# Reading a minibinder interface on an Acinetobacter DUF551 protein

The target is a DUF551 domain-containing protein from Acinetobacter, and the sequence used here may be just one domain of it.

Target sequence: MTDLNKEREEFESDLADHLIERDSNGFYLNDEIQNYWEKHLLKVQIKVLKAELEKAKAQAVPEWISVEDCLPDEGDLVLGISKTKLAKFNVYQVVALDEFEECEINYWMPLPTVPSESGAEG

Starting binder, a 77-residue minibinder: SKEERKERLFREFLRFLDRLERRFLRRVEMILNSPEFQRMSEEEKERVRERLAVAYETHVELREFNAEQFKRALAAQ

The two are predicted to dock like this:
């Protein structure tokens, strides 16, 4: 959660008093200062989102799906594993369902999704 | 020697990874040239391109990961 007052105080801390004057709507009178403030907010928001993503990645436990239990939709690209049970070494690759037999895929999971897809469906 | 054998095995594994990459890239080309893709709206095409970009970045990461894990397995022998 962003503490806007704290961020504004930090942003203004090195600026002369005449540069931090704002209008009745809260916008800086100096257009260059306003542009820098908006960039500062974007940087803060990106930093918060990166921290939340790292926390989610540390807590997420992807589950491999056995081909014996479930198969992906035809045409989807997925992450596959060959030789997971008796092999000395696992090989990880991006494959489609019609490649599973040739590539000897035993387990799979969906690829990561792009964030915009989750918000598009009504 | 033992070290020479390990180097040869690693190069053979890298050639195997090259074959996997060629298969993946052919799959991407096949998708982009498919009748299904050509009939999509521009919005649908863009979503496919975004998923292919994720797939490609995943492929690049997996190639590096596979190579490193194989190298470590050889060093442990």
């Amino acid at each position: 959660m962003t503490d806007l007052n704290k961020e504004r105080e930090e942003f203004e801390s090195d600026l002369a008093d005449h540069l931090i004057e704002r209008d009745s709507n809260g916008f800086y009178l100096n257009d260059e200062i306003q542009n820098y403030w908006e960039k500062h907010l974007l940087k803060v928001q990106i930093k918060v989102l990166k921290a939340e993503l790292e926390k989610a990645k540390a807590q997420a436990v992807p589950e491999w799906i056995s081909v014996e239990d479930c198969l992906p939709d035809e045409g989807d690209l997925v992450l596959g594993i060959s030789k997971t049970k008796l092999a000395k070494f696992n090989v990880y690759q991006v494959v489609a369902l019609d490649e599973f037999e040739e590539c000897e895929i035993n387990y799979w999971m969906p690829l990561p999704t792009v964030p915009s897809e989750s918000g598009a469906e009504g | 020697s033992k070290e020479e054998r390990k180097e040869r095995l690693f190069r053979e594994f890298l050639r195997f990874l090259d074959r996997l990459e060629r298969r993946f890239l052919r799959r991407v080309e096949m998708i982009l040239n498919s009748p299904e893709f050509q009939r999509m709206s521009e919005e649908e095409k863009e979503r496919v391109r975004e998923r292919l970009a994720v797939a490609y970045e995943t492929h690049v990461e997996l190639r590096e990961f596979n190579a490193e894990q194989f190298k470590r397995a050889l060093a442990a022998q």

The target's site centres on strand residues Leu79, Val91, Tyr92, Gln93 and Val94. Around them lie loop residues, including Leu77, Phe89, Leu111 and Pro112, and an acidic helical stretch bearing Asp98, Glu99 and Glu102. The binder meets this surface with its first and third helices.

All structures and effects here are computed predictions, not measurements. Each candidate mutates the binder and is compared with the working design, the best one so far.

## 1. L62I and Q69M

What would you expect from L62I and Q69M in the binder's third helix?

Result: Expect roughly unchanged binding, so the starting binder remains the working design. Ile62 lies against the target's Leu79, Tyr92 and Gln93 just as leucine does, a plausible match for an isomer. Met69 only grazes the target's Phe89, which glutamine rests against.

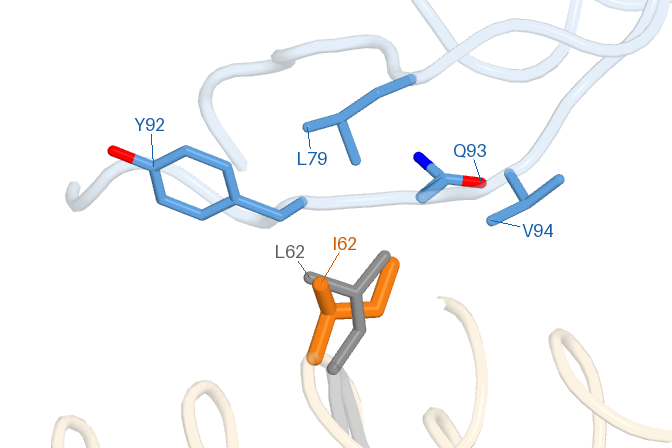
L62I near the target's Leu79, Tyr92 and Gln93, with the old binder overlaid on the new pose, the old side chain gray, the new orange and target residues blue. These views use one predicted model apiece and draw its polar contacts as dashes; the text goes by what most predictions agree on, which may be fewer bonds.

## 2. F24M and Q69K

What do F24M and Q69K do to affinity for the target?

Result: They lower predicted affinity and are dropped. Met24 still meets the target's Val94, while Lys69 keeps Phe89 and adds a hydrogen bond to the target's Asn90 backbone. However, binder Arg23 loses the target's Cys103, and binder Arg27 no longer rests against Glu99. A flexible methionine may brace the first helix less well than an aromatic ring.

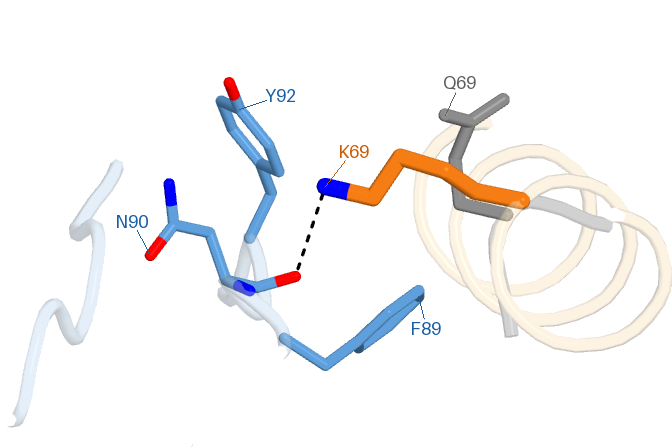
Q69K near the target's Phe89, Asn90 and Tyr92, with the old binder overlaid.

## 3. R51K and N66L

Are R51K and N66L worth making?

Result: Probably not; binding is predicted to fall, and the pair is discarded. The model cannot place this candidate reliably. Binder Arg51 has no lasting contact to lose, but Asn66 sits against the target's Val91 and Tyr92 and hydrogen-bonds to the Tyr92 backbone. Leucine's side chain cannot make that bond, so N66L is the likelier cause.

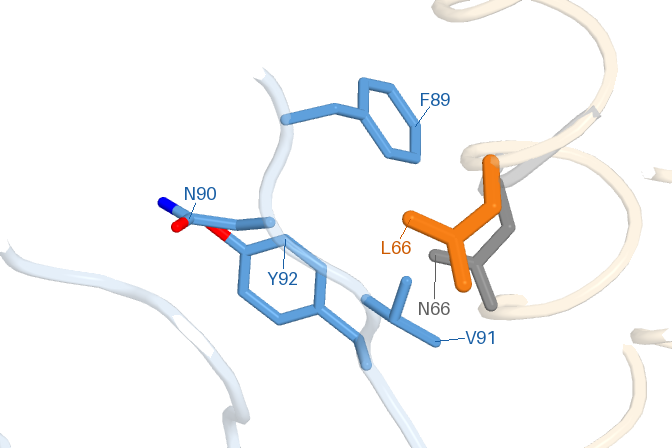
N66L near the target's Val91 and Tyr92, laid onto the earlier pose.

## 4. R23A and F65L

Do R23A and F65L make this a better binder?

Result: No, a worse one by prediction, and neither is kept. Its placement is uncertain, but we can see what is removed. Binder Arg23 hydrogen-bonds to the target's Gln93 and forms a salt bridge with Glu102, neither of which alanine can do. Binder Phe65 gives up the ring that lies against the target's Tyr92. Either loss could matter.

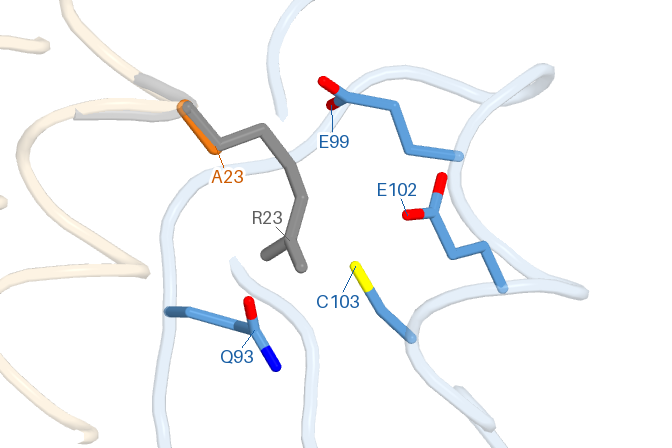
R23A near the target's Gln93, Glu99, Glu102 and Cys103, laid onto the earlier pose.

## 5. N66Y and Q77Y

True or false: N66Y and Q77Y would boost affinity.

Result: False; predicted affinity drops sharply, and the working design stands. No dependable pose emerges. Binder Gln77, at the chain's end, only brushes the target's Lys88. Tyrosine at binder position 66 is probably too long to reproduce asparagine's bond to the target's Tyr92 backbone.

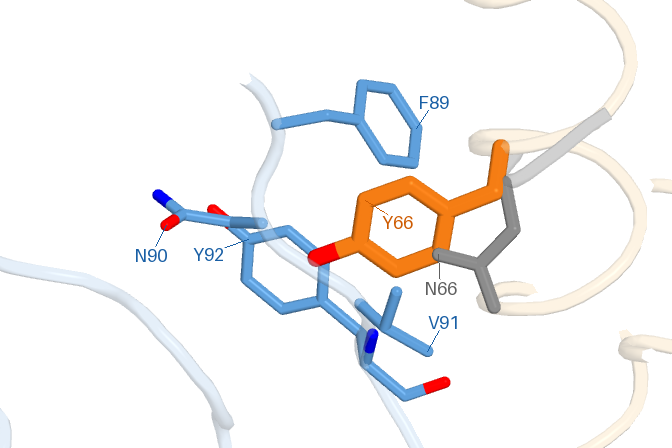
N66Y near the target's Phe89, Val91 and Tyr92, laid onto the earlier pose.

## 6. E50W and L52W

Suppose E50W and L52W are introduced. What happens to binding?

Result: It is predicted to weaken greatly, so both are rejected. Binder Glu50 and Leu52 only skim the target's Val114 and Leu77, respectively. The bulky tryptophans may crowd the interface edge or disturb the binder's fold, but without a trustworthy pose the contacts cannot tell us.

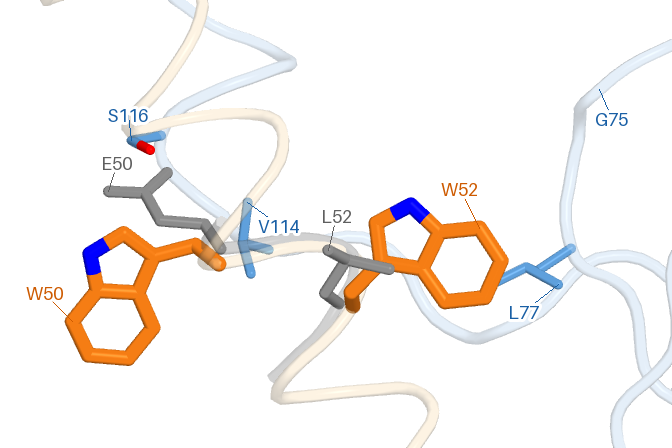
E50W and L52W near the target's Leu77 and Val114, laid onto the earlier pose.

## 7. L20F, R27K and V54T

What would you expect from L20F, R27K and V54T together?

Result: Expect weaker binding, with no clear pose and nothing carried forward. L20F adds bulk against the target's Gln93. R27K shortens the side chain that forms salt bridges with the target's Asp98 and Glu99, and V54T brings a hydroxyl to its nonpolar Pro112. Any of these could contribute.

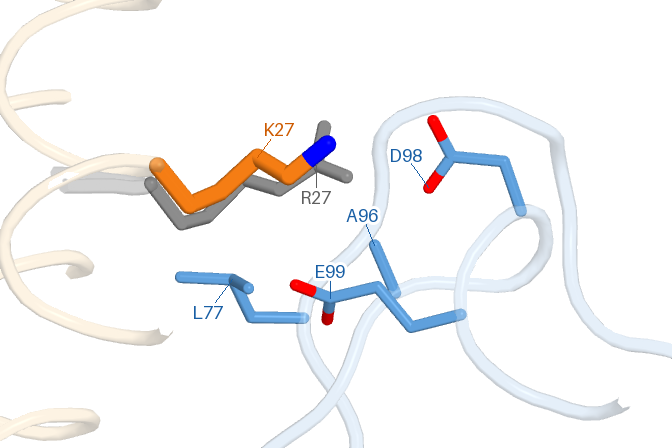
R27K near the target's Leu77, Asp98 and Glu99, laid onto the earlier pose.

## 8. F24L, R51L and N66K

How do F24L, R51L and N66K affect affinity?

Result: They lower predicted affinity by a wide margin and are set aside. The binder's position is again unresolved. Binder residue 51 starts without a persistent contact, so suspicion falls on the ring removed from the target's Val94 and the amide removed from its Tyr92 backbone.

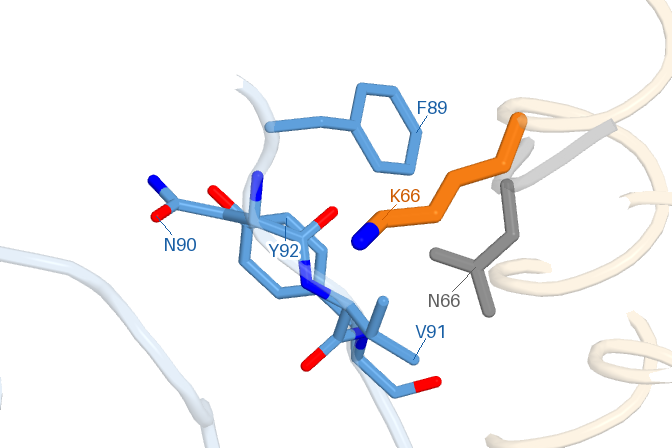
N66K near the target's Val91 and Tyr92, laid onto the earlier pose.

## 9. R27K and F70A

Is it worth trying R27K with F70A?

Result: Not for binding; no real change is expected, and the working design stays. Binder Lys27 keeps the salt bridge to the target's Asp98, loses the one to Glu99 and trades Leu77 for Ala96. Binder Ala70 still reaches the target's Phe89. Lysine's tolerance here suggests that the loss in candidate 7 involves L20F or V54T.

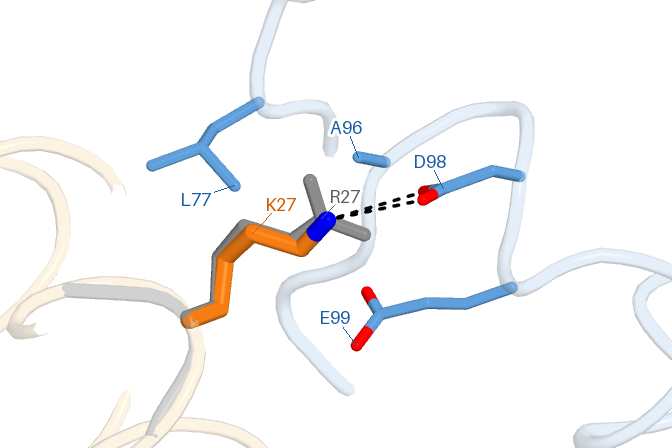
R27K near the target's Ala96, Asp98 and Glu99, with the old binder overlaid.

## 10. A67I and Q69N

Do A67I and Q69N improve the binder?

Result: No, it is predicted to be about the same, and neither is adopted. Binder position 67 stays off the interface. Asn69 keeps the target's Phe89 and hydrogen-bonds to its Lys57, while binder Phe13 loses the target's Val91. An extra hydrogen bond need not bring a net gain.

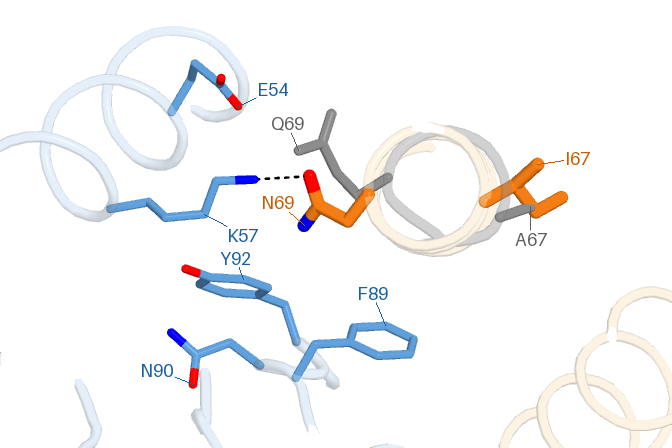
Q69N and A67I near the target's Lys57 and Phe89, with the old binder overlaid.

## 11. V54A and Q69L

True or false: V54A and Q69L would raise affinity.

Result: False; predicted affinity goes down, and both are dropped. The model leaves the pose in doubt. Alanine offers the target's Pro112 less surface than valine does, while leucine removes a polar group beside its Phe89. Since binder position 69 tolerates nonpolar methionine in candidate 1, V54A seems the stronger suspect.

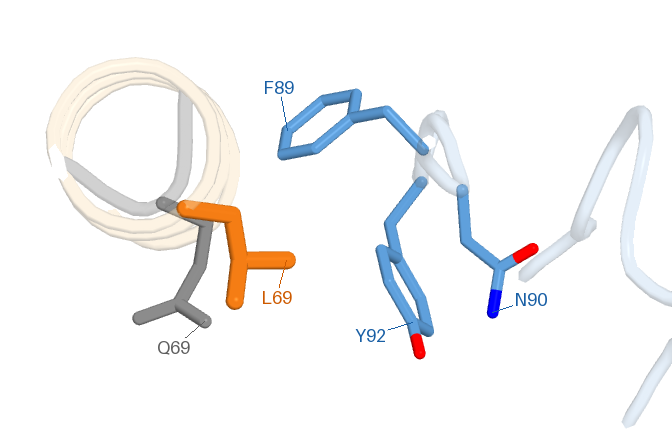
Q69L near the target's Phe89, Asn90 and Tyr92, laid onto the earlier pose.

## 12. R23F and A55G

If R23F and A55G go in, what becomes of binding?

Result: It would probably weaken a great deal, so the working design holds. No convincing placement is found. Phenylalanine, like alanine earlier, cannot pair with the target's Glu102. Binder Ala55 lightly contacts the target's Leu77, Val94 and Leu111, and glycine there may also loosen the third helix.

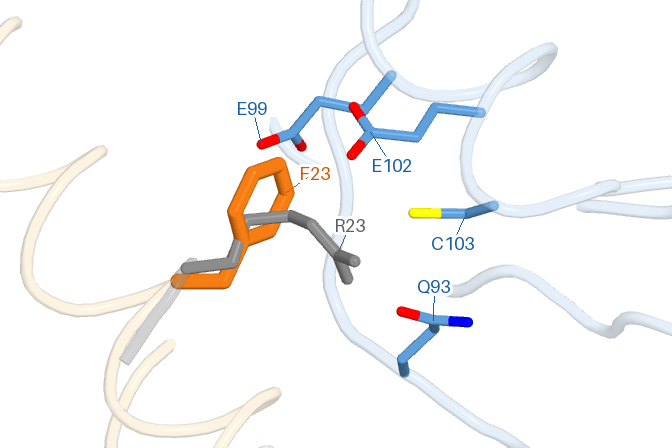
R23F near the target's Gln93, Glu99 and Glu102, laid onto the earlier pose.

## 13. L20I and T58V

What would you expect if L20I and T58V were applied?

Result: Expect stronger binding; this candidate becomes the working design. Binder Ile20 keeps leucine's contact with the target's Gln93. Val58 retains threonine's contacts with the target's Val94 and Leu111 and adds Ile46 and Pro112. Swapping a hydroxyl for a methyl plausibly suits this oily patch, though neither mutation is tested alone.

Elsewhere, binder Arg72 gains a salt bridge with the target's Glu54, and binder Glu50 comes close to the like-charged Glu38 of the target.

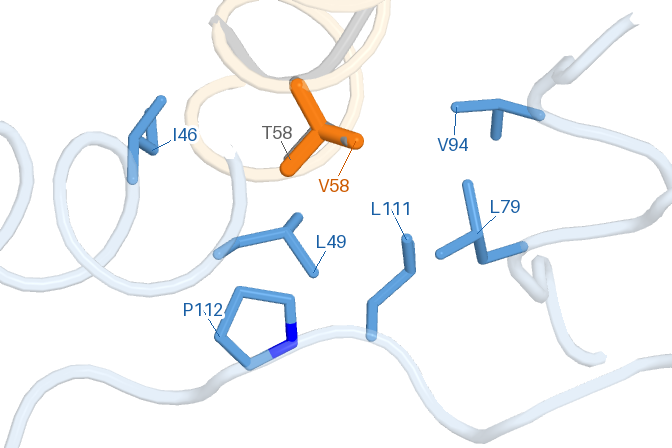
T58V near the target's Ile46, Val94, Leu111 and Pro112, with the old binder overlaid.

## 14. K45Q, V54I and L62A

What do K45Q, V54I and L62A do to affinity?

Result: They raise predicted affinity, and all three join the working design. Binder position 45 stays clear of the target. Valine at 54 now touches the target's Leu42 and Pro112, and isoleucine extends this to Thr113 and Val114. Ala62 keeps the target's Tyr92 but gives up Leu79 and Gln93.

Binder Phe70 also gains the target's Ala87, binder Glu50 leaves Glu38, and binder Val58 and Glu61 lose Ile46. Growing one side chain while trimming another may let the helix settle better.

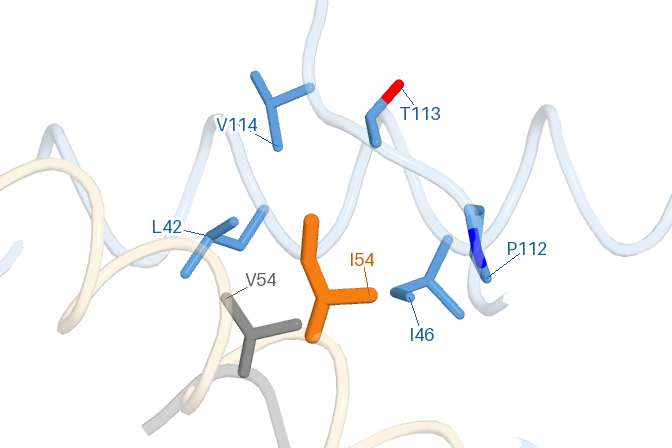
V54I near the target's Leu42, Pro112, Thr113 and Val114.

## 15. A55D and E57D

Would A55D and E57D be worthwhile?

Result: Probably not; a fall in binding is predicted, and they are left out. Binder Asp55 presses on the target's Leu77 and Leu111, which alanine only brushes, and a charge among leucines is likely costly. The shorter Asp57 loses glutamate's contact with the target's Ile46, and binder Phe70 loses Ala87.

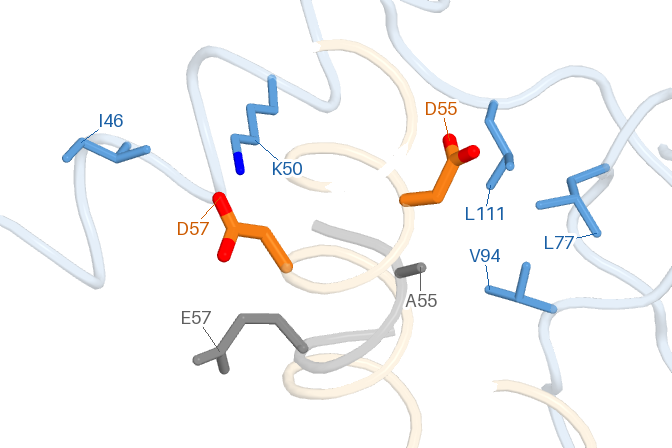
A55D and E57D near the target's Ile46, Leu77 and Leu111.

## 16. E50A and E61A

Do E50A and E61A make a better binder?

Result: Yes, by prediction, and both enter the working design. Binder Glu50 has no stable contact by now, and Ala50 just grazes the target's Val114. Ala61 gives up glutamate's salt bridge with the target's Lys50, so the contacts do not explain the gain. Less negative charge near an acidic target, or alanine's preference for helices, might help.

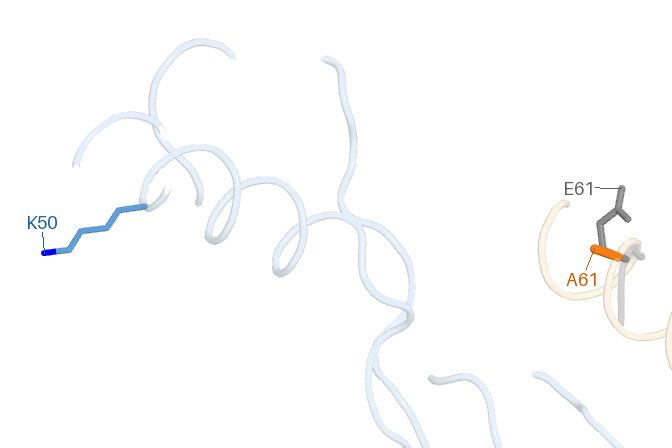
E61A near the target's Lys50.

## 17. A55L and A62S

True or false: A55L and A62S would strengthen binding.

Result: False; predicted affinity falls steeply, and the working design is unchanged. Binder Leu55 contacts the target's Leu77 and Leu111 more fully than alanine, and Ser62 still meets Tyr92. Yet binder Ile54 loses the target's Pro112, and binder Val58 loses Leu79. The larger residue at 55 may prop the helix away, though serine's polarity could also hurt.

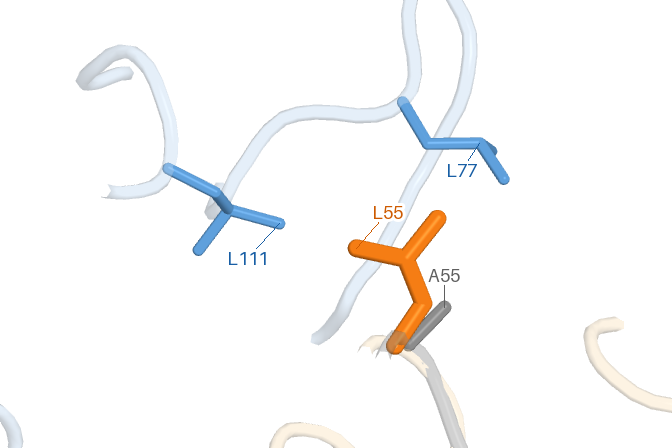
A55L near the target's Leu77 and Leu111, with the old binder overlaid.

## 18. I20V, R27D and N66D

Suppose the binder takes I20V, R27D and N66D. How does binding respond?

Result: It is predicted to weaken severely, and none is retained. Although the pose is unreliable, chemistry offers clues. Binder Asp27 would face the target's Asp98 and Glu99, turning attraction into repulsion. Asp66 lacks asparagine's hydrogen-bond donor for the target's Tyr92 backbone, and Val20 offers Gln93 less surface.

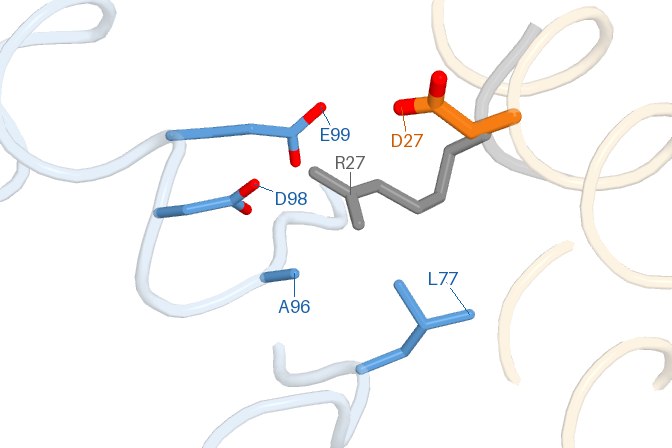
R27D near the target's Asp98 and Glu99, laid onto the earlier pose.

## 19. I54L, F65K and N66L

What would you expect from I54L, F65K and N66L?

Result: Expect weaker binding, so these are not kept. Binder Leu54 holds the target's Pro112 but trades Val114 for Thr113. Lys65 still lies along the target's Tyr92, without an aromatic ring. Leu66 touches the target's Phe89 and Val91 but loses Tyr92 and its backbone hydrogen bond, supporting the suspicion from candidate 3.

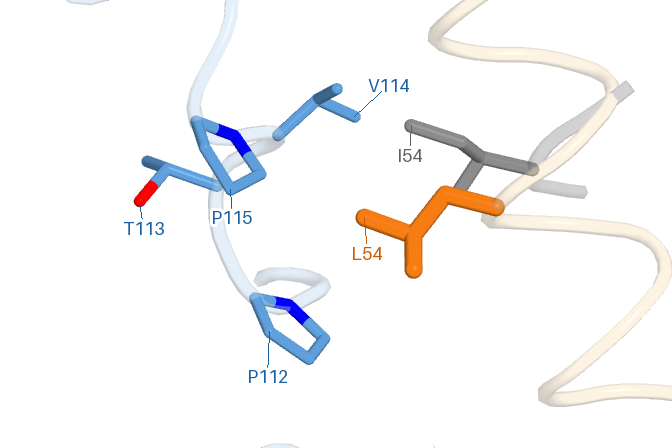
I54L near the target's Pro112, Thr113 and Val114.

## The best design

Candidate 16 is the best overall, carrying L20I, K45Q, E50A, V54I, T58V, E61A and L62A. It is predicted to bind far better than the starting binder, and its interface is modelled with confidence.

Final sequence: SKEERKERLFREFLRFLDRIERRFLRRVEMILNSPEFQRMSEEEQERVRARLAIAYEVHVAAREFNAEQFKRALAAQ

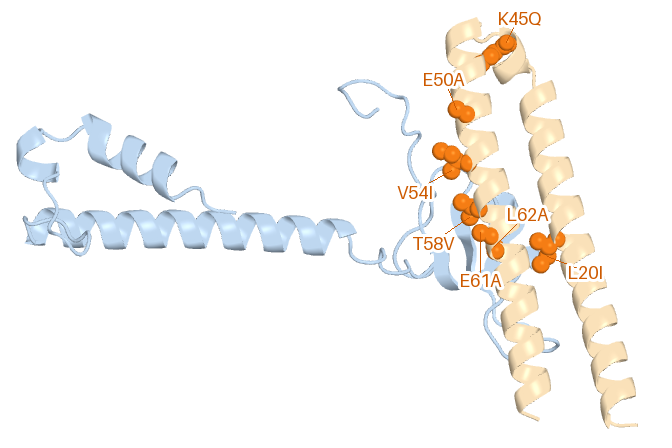
The final complex, with the target pale blue, the binder pale orange and side chains that differ from the start as orange spheres.

## What this target wants

Every candidate combines mutations, so preferences at single positions are inferences.

On the binder's first helix, the predictions favor positive charge facing the target's acidic stretch: Arg23 for Glu102, and arginine or lysine at 27 for Asp98. They also favor keeping Phe24 against the target's Val94, with isoleucine or leucine at 20 against Gln93. Binder Phe13 and Phe16, never varied, cover the target's Phe89 and Val91.

On the third helix, they favor branched nonpolar side chains, Ile54 and Val58, against the target's Pro112, Val114, Leu79, Val94 and Leu111. Alanine suits binder position 55 and accompanies gains at 50, 61 and 62. Binder Phe65 and Asn66 hold the target's Tyr92, and every candidate that replaces either is predicted to bind more weakly. Positions 69 and 70, beside the target's Phe89, appear more forgiving.

The predictions argue against removing the positive charge at binder position 23, placing an acid at 27, putting glycine, charge or bulk at 55, and adding tryptophans at 50 and 52. They also favor leaving intact the hydrogen bond from binder Asn66 to the target's backbone.